The surface this binder covers on ThiS, a thiamine biosynthesis protein from unclassified Bacteroidota, is a patch of hydrophobic strand and loop residues, edged by arginines and running into the C-terminal tail. The binder is a helical miniprotein of 94 residues. All structures and binding effects here are computed, not measured.

Target sequence: MKINLNNREATFEVTDLTIAEVISTCNFTYKRLVVRLNGKVVRSEDHEITRVNDGDKLEVIHLMAGG

Starting binder: DIDSLSPGEREQAERNALHDMRILLSVMQDMLNQGSTDQQILDYARELMPDAIEFILRARNPRLMRAVMRDIDKYPEIKGIVFQVIAEVARAMQ

Structure prediction before any mutation:
Amino acid sequence: MKINLNNREATFEVTDLTIAEVISTCNFTYKRLVVRLNGKVVRSEDHEITRVNDGDKLEVIHLMAGG
Amino acid sequence: DIDSLSPGEREQAERNALHDMRILLSVMQDMLNQGSTDQQILDYARELMPDAIEFILRARNPRLMRAVMRDIDKYPEIKGIVFQVIAEVARAMQ
């Protein structure tokens, strides 16, 4: 599987992954993230059930404010 | 604690809060355009906005507040939801 991840090509040795699996494999922090799949916002509760396929565009953005 | 930040640390925290607000406003507008209900958008904003909002309110920086208000004004369709979350955070801080 090849995807556009944060405007860079990413290759995975499987046909598909969930968003949660991509985040874990790529070592993104799980605290507070915004995710868009092919331009569509995917809410946090749907990360574990939403699949990413070959040719998809995935944006994963960390929120930085805390305290 | 905001009072314990150096001037450089405070400036960075202000940029981080503004960055998060800009991201979240765009996300809320995208959700609306994609058919999300006002309740779904409100629930998502309640999940993700409070930390940035709390910092902005505690910073008591007029320039930061003006920048945030300018950004909110770019999104008239979600502005009411954003102000609802701001009011909720402000009440929780009391």
């Amino acid at each position: 599987m090849k995807i556009n991840l944060n405007n860079r090509e990413a290759t995975f040795e499987v046909t598909d992954l969930t968003i949660a699996e991509v985040i874990s494999t790529c070592n993104f922090t799980y605290k507070r993230l915004v995710v868009r799949l092919n331009g569509k916002v995917v809410r946090s509760e749907d990360h574990e059930i939403t699949r990413v396929n070959d040719g998809d565009k995935l944006e994963v953005i960390h929120l930085m404010a805390g305290g | 604690d905001i009072d314990s930040l150096s001037p450089g640390e405070r400036e960075q925290a202000e940029r981080n809060a503004l960055h998060d607000m800009r991201i979240l406003l765009s996300v809320m507008q995208d959700m609306l355009n994609q058919g999300s209900t006002d309740q779904q958008i409100l629930d998502y904003a309640r999940e993700l906005m409070p930390d940035a909002i709390e910092f902005i309110l505690r910073a008591r920086n007029p320039r930061l507040m003006r920048a945030v208000m300018r950004d909110i004004d770019k999104y008239p369709e979600i502005k009411g939801i954003v102000f609802q979350v701001i009011a909720e955070v402000a009440r929780a801080m009391q």

Binder helix 1 runs from the target's tail (L63, M64, A65) across its I61, V34 and V41, passing its R36. Helix 2 meets target R32, R43 and S44 and also reaches the tail. Each mutant is made from, and compared with, the best design so far.

## Mutant 1: I23R

Predicted binding is reduced by I23R. In helix 1, the isoleucine lies against target I61 and L63, while arginine keeps only I61. A charged group is probably a poor match for these hydrophobic neighbours, and I23 stays.

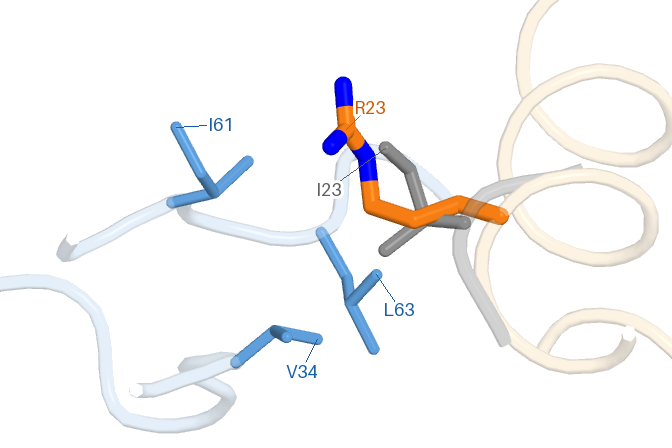
I23R near target V34, I61 and L63, with the old side chain in gray, the new one in orange and target residues in blue. Only one of the repeated predictions is pictured each time, with dashes for its possible hydrogen bonds; the text counts only contacts that most of the models share.

## Mutant 2: H19R

H19R improves predicted binding and is carried forward. This helix 1 position still touches target M64 and now also hydrogen bonds to the backbone of target H62. Arginine's longer reach seems to outweigh two lost contacts, binder I23 with target L63 and binder V27 with target V34.

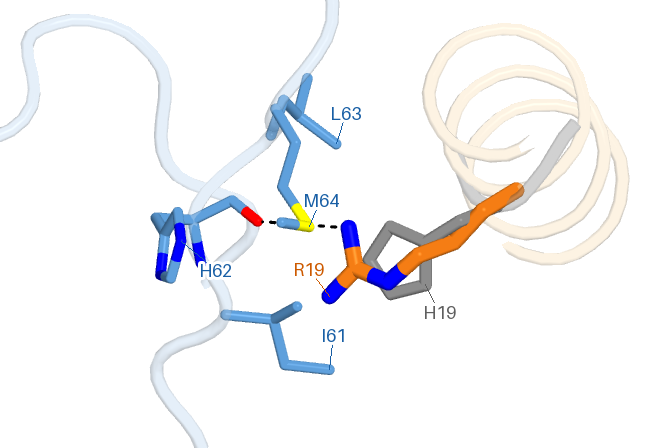
H19R with target I61, H62, L63 and M64.

## Mutant 3: S4G/S26K/V27T/K74M

With S4G/S26K/V27T/K74M, predicted binding is improved, and all four mutations are kept. In helix 1, V27 touches only target V41, whereas threonine adds V34 and a hydrogen bond to target R36. Binder S26 only grazes that arginine, and K26 puts a like charge beside it. Positions 4 (loop) and 74 (helix 3) make no lasting target contact before or after. T27 looks the likeliest contributor, but this mutant alone cannot separate the four.

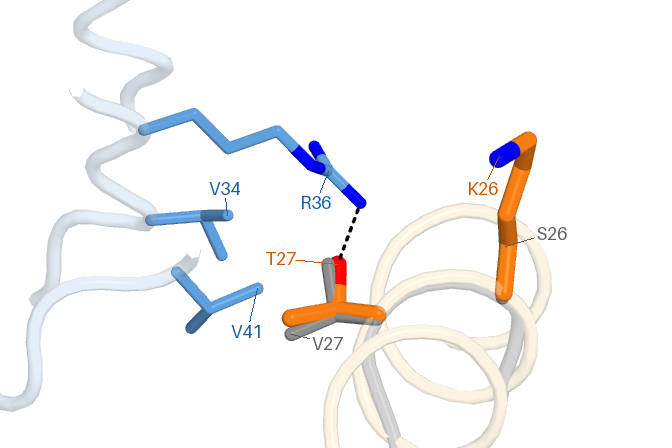
V27T and S26K with target V34, R36 and V41.

## Mutant 4: L5M

L5M leaves predicted binding essentially unchanged. Neither side chain at this loop position engages the target, and leucine is retained.

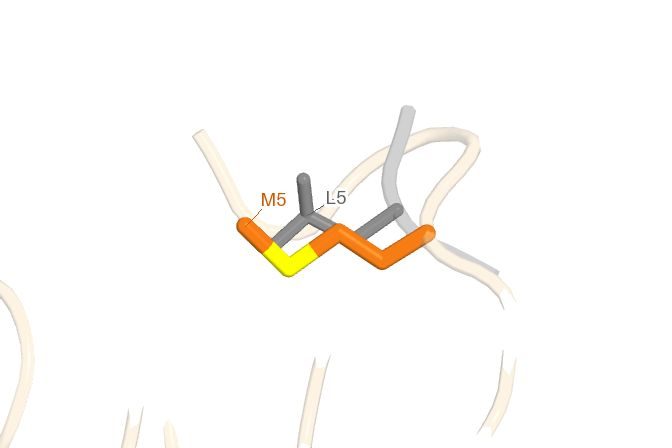
L5M, with no target residue near enough to draw.

## Mutant 5: L48Y

Predicted binding is reduced with L48Y, so it is dropped. Like leucine, tyrosine at this helix 2 site rests against target R32 and L63. It adds a hydrogen bond to the backbone of target L33, but binder Y44 loses target V41. The larger ring may disturb nearby packing by more than the new bond repays.

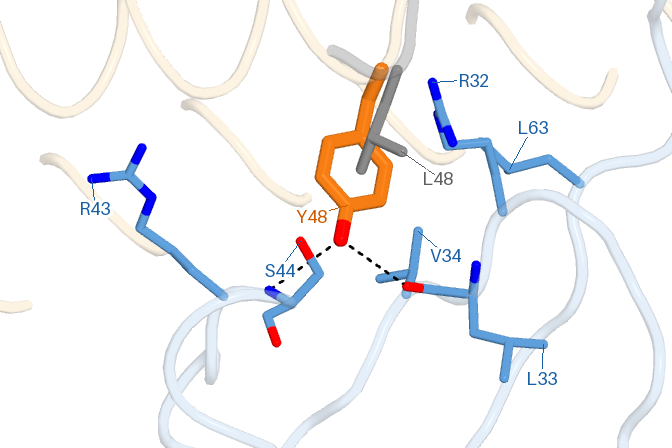
L48Y among target R32, L33, V34, R43, S44 and L63.

## Mutant 6: T27I

T27I sharply reduces predicted binding. Isoleucine touches target V34 and R36, but gives up V41 and the hydrogen bond to R36. Binder I23, M31 and Q34 also lose their packing against target V34, R43 and K40, respectively. A new salt bridge from binder E47 to target R43 apparently cannot compensate, and threonine stays.

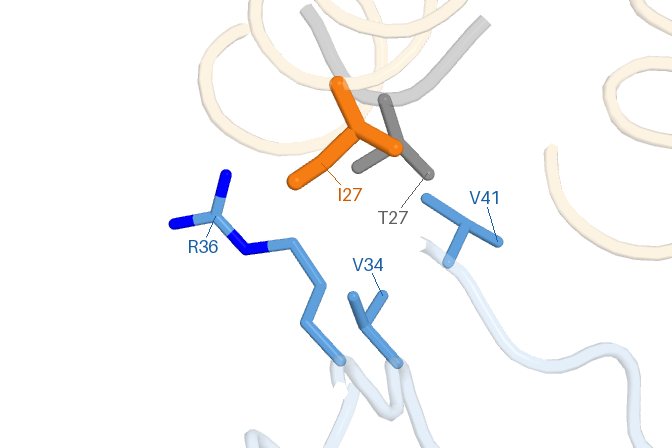
T27I beside target V34, R36 and V41.

## Mutant 7: A17I

A17I reduces predicted binding and is not kept. The helix 1 alanine only brushes target A65, while isoleucine sits more fully against it. The contacts do not explain the loss.

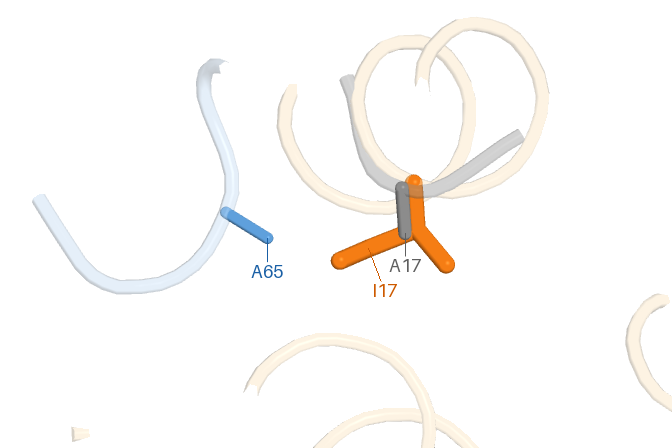
A17I next to target A65.

## Mutant 8: D1S

With D1S, predicted binding is about the same. The binder's first residue has no stable target contact in either form. Binder D20 picks up a contact with target A65 to no evident benefit, and D1 remains.

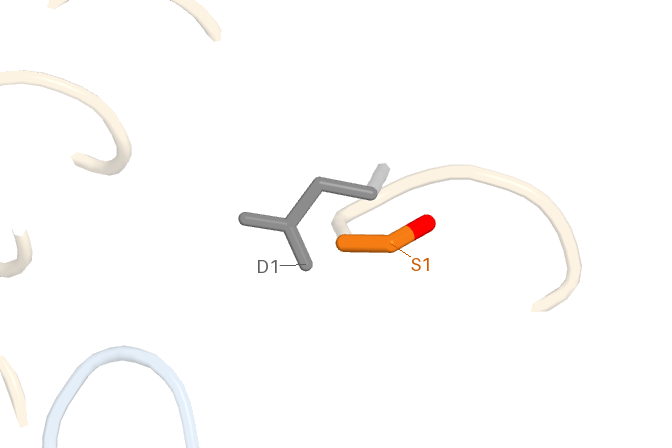
D1S, with no target residue within drawing range.

## Mutant 9: A17W/T27R/Q40W/L48Y

Predicted binding is greatly reduced by A17W/T27R/Q40W/L48Y, and the set is discarded. The binder can no longer be placed reliably, so its new contacts are unknown. Beforehand, A17 grazes target A65, T27 bonds to target R36, Q40 touches target R43, and L48 meets target R32 and L63. Enlarging all four may overcrowd the interface, though no single mutation can be blamed.

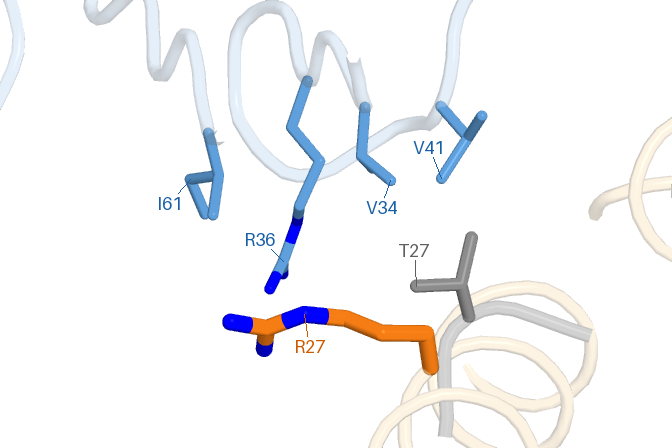
T27R with target V34, R36, V41 and I61.

## Mutant 10: T27V

The reversion T27V strongly reduces predicted binding. Valine is nearly the same shape as threonine, with a methyl replacing the hydroxyl. It keeps target V41 but loses V34 and the hydrogen bond to R36. Binder I23 and M31 also lose target V34 and R43, respectively, and binder Q34 loses its bond to the target V41 backbone.

This isolates one mutation from mutant 3 and shows that T27, which stays, matters in the present background. Since valine and isoleucine both fare badly, the hydroxyl is probably the key feature.

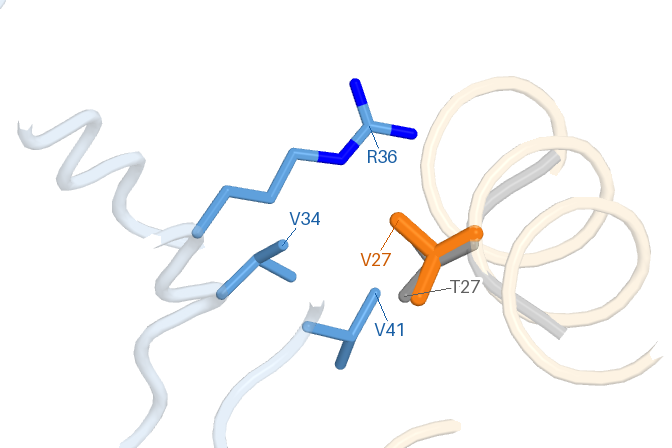
T27V beside target V34, R36 and V41.

## Mutant 11: R63E

Predicted binding is effectively unchanged by R63E, which is not adopted. This helix 3 position makes no persistent target contact with either charge, and the only contact gained is binder D20 with target A65.

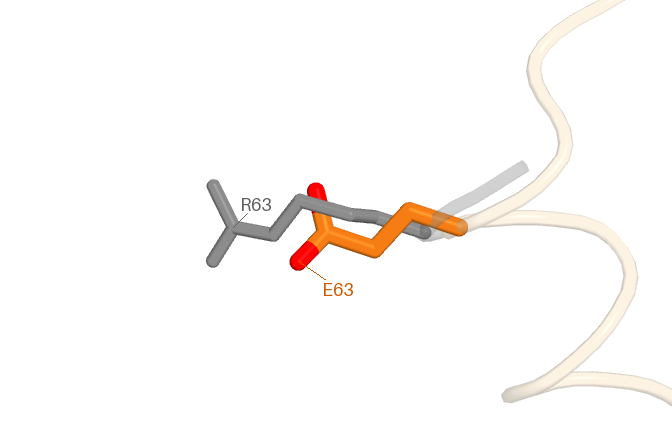
Binder mutation R63E, with no target residue close enough to show.

## Mutant 12: D51E

D51E makes no appreciable difference to predicted binding. Either acid at this helix 2 position forms a salt bridge with target R32 and touches G66. Glutamate adds packing against R32, and binder D20 gains target A65, but the shared charge pair seems to be what counts. Aspartate stays.

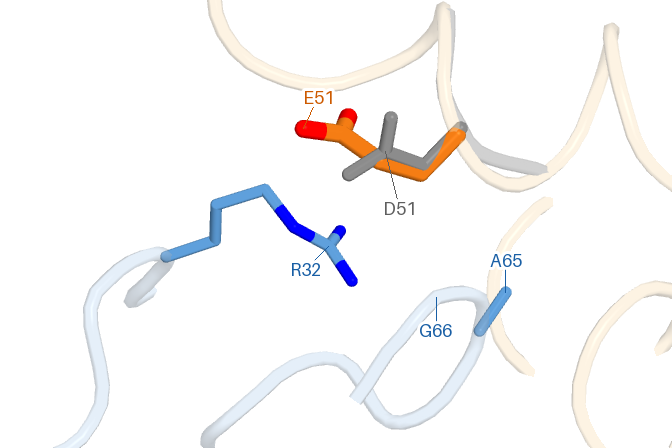
D51E with target R32, A65 and G66.

## Mutant 13: L48A

L48A brings a large reduction in predicted binding. Alanine scarcely reaches target R32 and L63, which leucine covers. Binder Q40 also loses target R43 and binder Y44 loses target V41, although D20 gains target A65. Leucine, which is retained, appears both to fill this space and to seat helix 2.

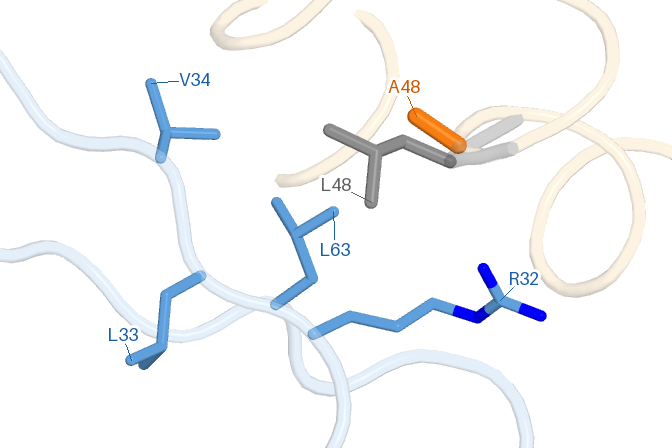
L48A among target R32, L33, V34 and L63.

## Mutant 14: N16Y/M31Y/Q40D/L48N

For N16Y/M31Y/Q40D/L48N, predicted binding is heavily reduced, and none of the four is kept. The helix 1 tyrosines preserve the old target partners, M64 for position 16 and V41 and R43 for position 31. In helix 2, D40 nearly loses target R43, and N48 nearly loses target R32 and L63. Despite some gains elsewhere, binder T27 and Y44 come away from target V41. The weakened packing at 48 recalls L48A, but its share of the loss is not isolated.

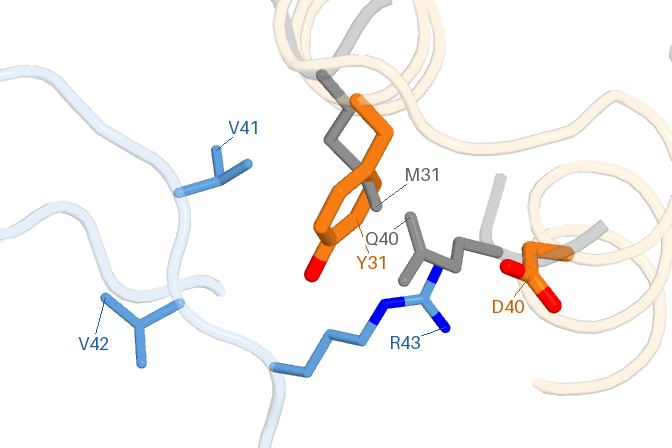
M31Y and Q40D with target V41, V42 and R43.

## Mutant 15: E47N

E47N leaves predicted binding roughly level and is not taken forward. In helix 2, E47 hydrogen bonds to target S44 and makes a backbone hydrogen bond with target R32, while asparagine merely skims S44. These bonds seem to add little, perhaps because water competes for them.

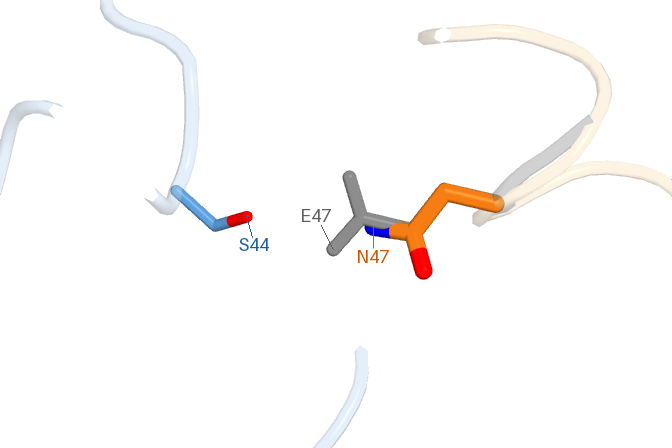
E47N next to target S44.

## Mutant 16: S36F

Predicted binding is improved by S36F, making this the best design so far. Serine, in the loop between helices 1 and 2, has no regular target contact, whereas phenylalanine lies against target R43. Aromatic rings pair well with arginine's flat, charged end. That may outweigh binder Q40 losing R43, while binder Q34 trades a bond to the target G39 backbone for packing against V41.

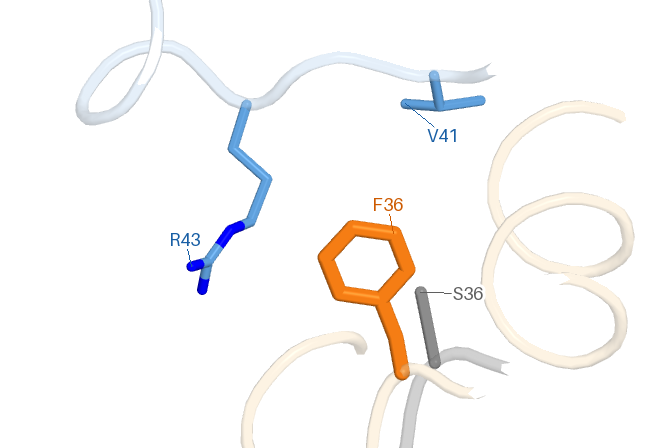
S36F with target V41 and R43.

## Mutant 17: D20N/K26R/T27S/L48M

D20N/K26R/T27S/L48M reduces predicted binding and is set aside. Binder N20 still bonds to the target M64 backbone, but loses its packing there and the bond to A65. R26 leaves a positive charge near target R36. S27 keeps the hydrogen bond to that arginine but loses target V34 and V41, and M48 loses target L63. Binder D51 also gives up its salt bridge, while new contacts form along the target's tail. Any of the four mutations could contribute.

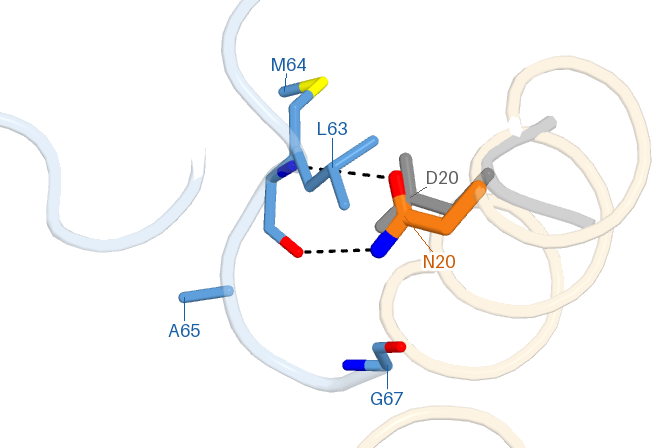
D20N with target L63, M64, A65 and G67.

## The resulting design

The best design overall is mutant 16, which carries S4G/H19R/S26K/V27T/S36F/K74M. Its predicted binding is greatly improved over the start, and its interface is modelled with confidence.

Final binder: DIDGLSPGEREQAERNALRDMRILLKTMQDMLNQGFTDQQILDYARELMPDAIEFILRARNPRLMRAVMRDIDMYPEIKGIVFQVIAEVARAMQ

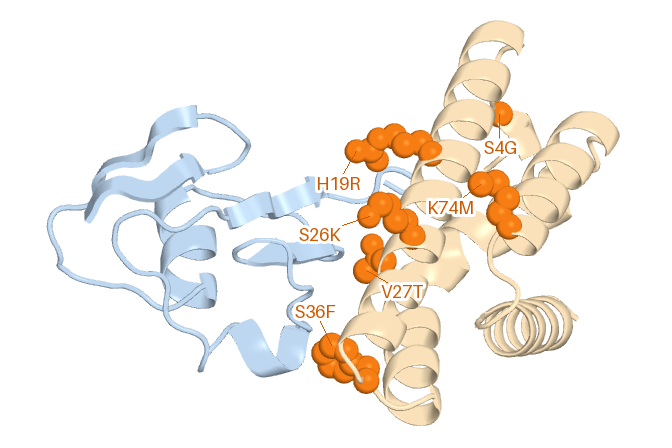
The final complex, with the target in pale blue, the binder in pale orange and side chains that differ from the start as orange spheres.

The predictions favor a binder that covers the hydrophobic patch while giving the surrounding arginines partners. Binder position 27 prefers threonine, which combines packing against target V34 and V41 with a hydrogen bond to R36. Position 48 prefers leucine's medium hydrophobic bulk against target R32 and L63. Arginine at 19 reaches the target H62 backbone, and an aromatic ring at 36 suits target R43. Either acid at 51 pairs with target R32. Binder D20 and D30 bond to the target's tail backbone and R36, respectively, though neither is tested alone.

The same predictions argue against losing the hydroxyl at 27, shrinking 48 or making it tyrosine, putting arginine at hydrophobic position 23, and adding bulk at 17. Single mutations away from the interface, at 1, 5 and 63, offer no predicted gain.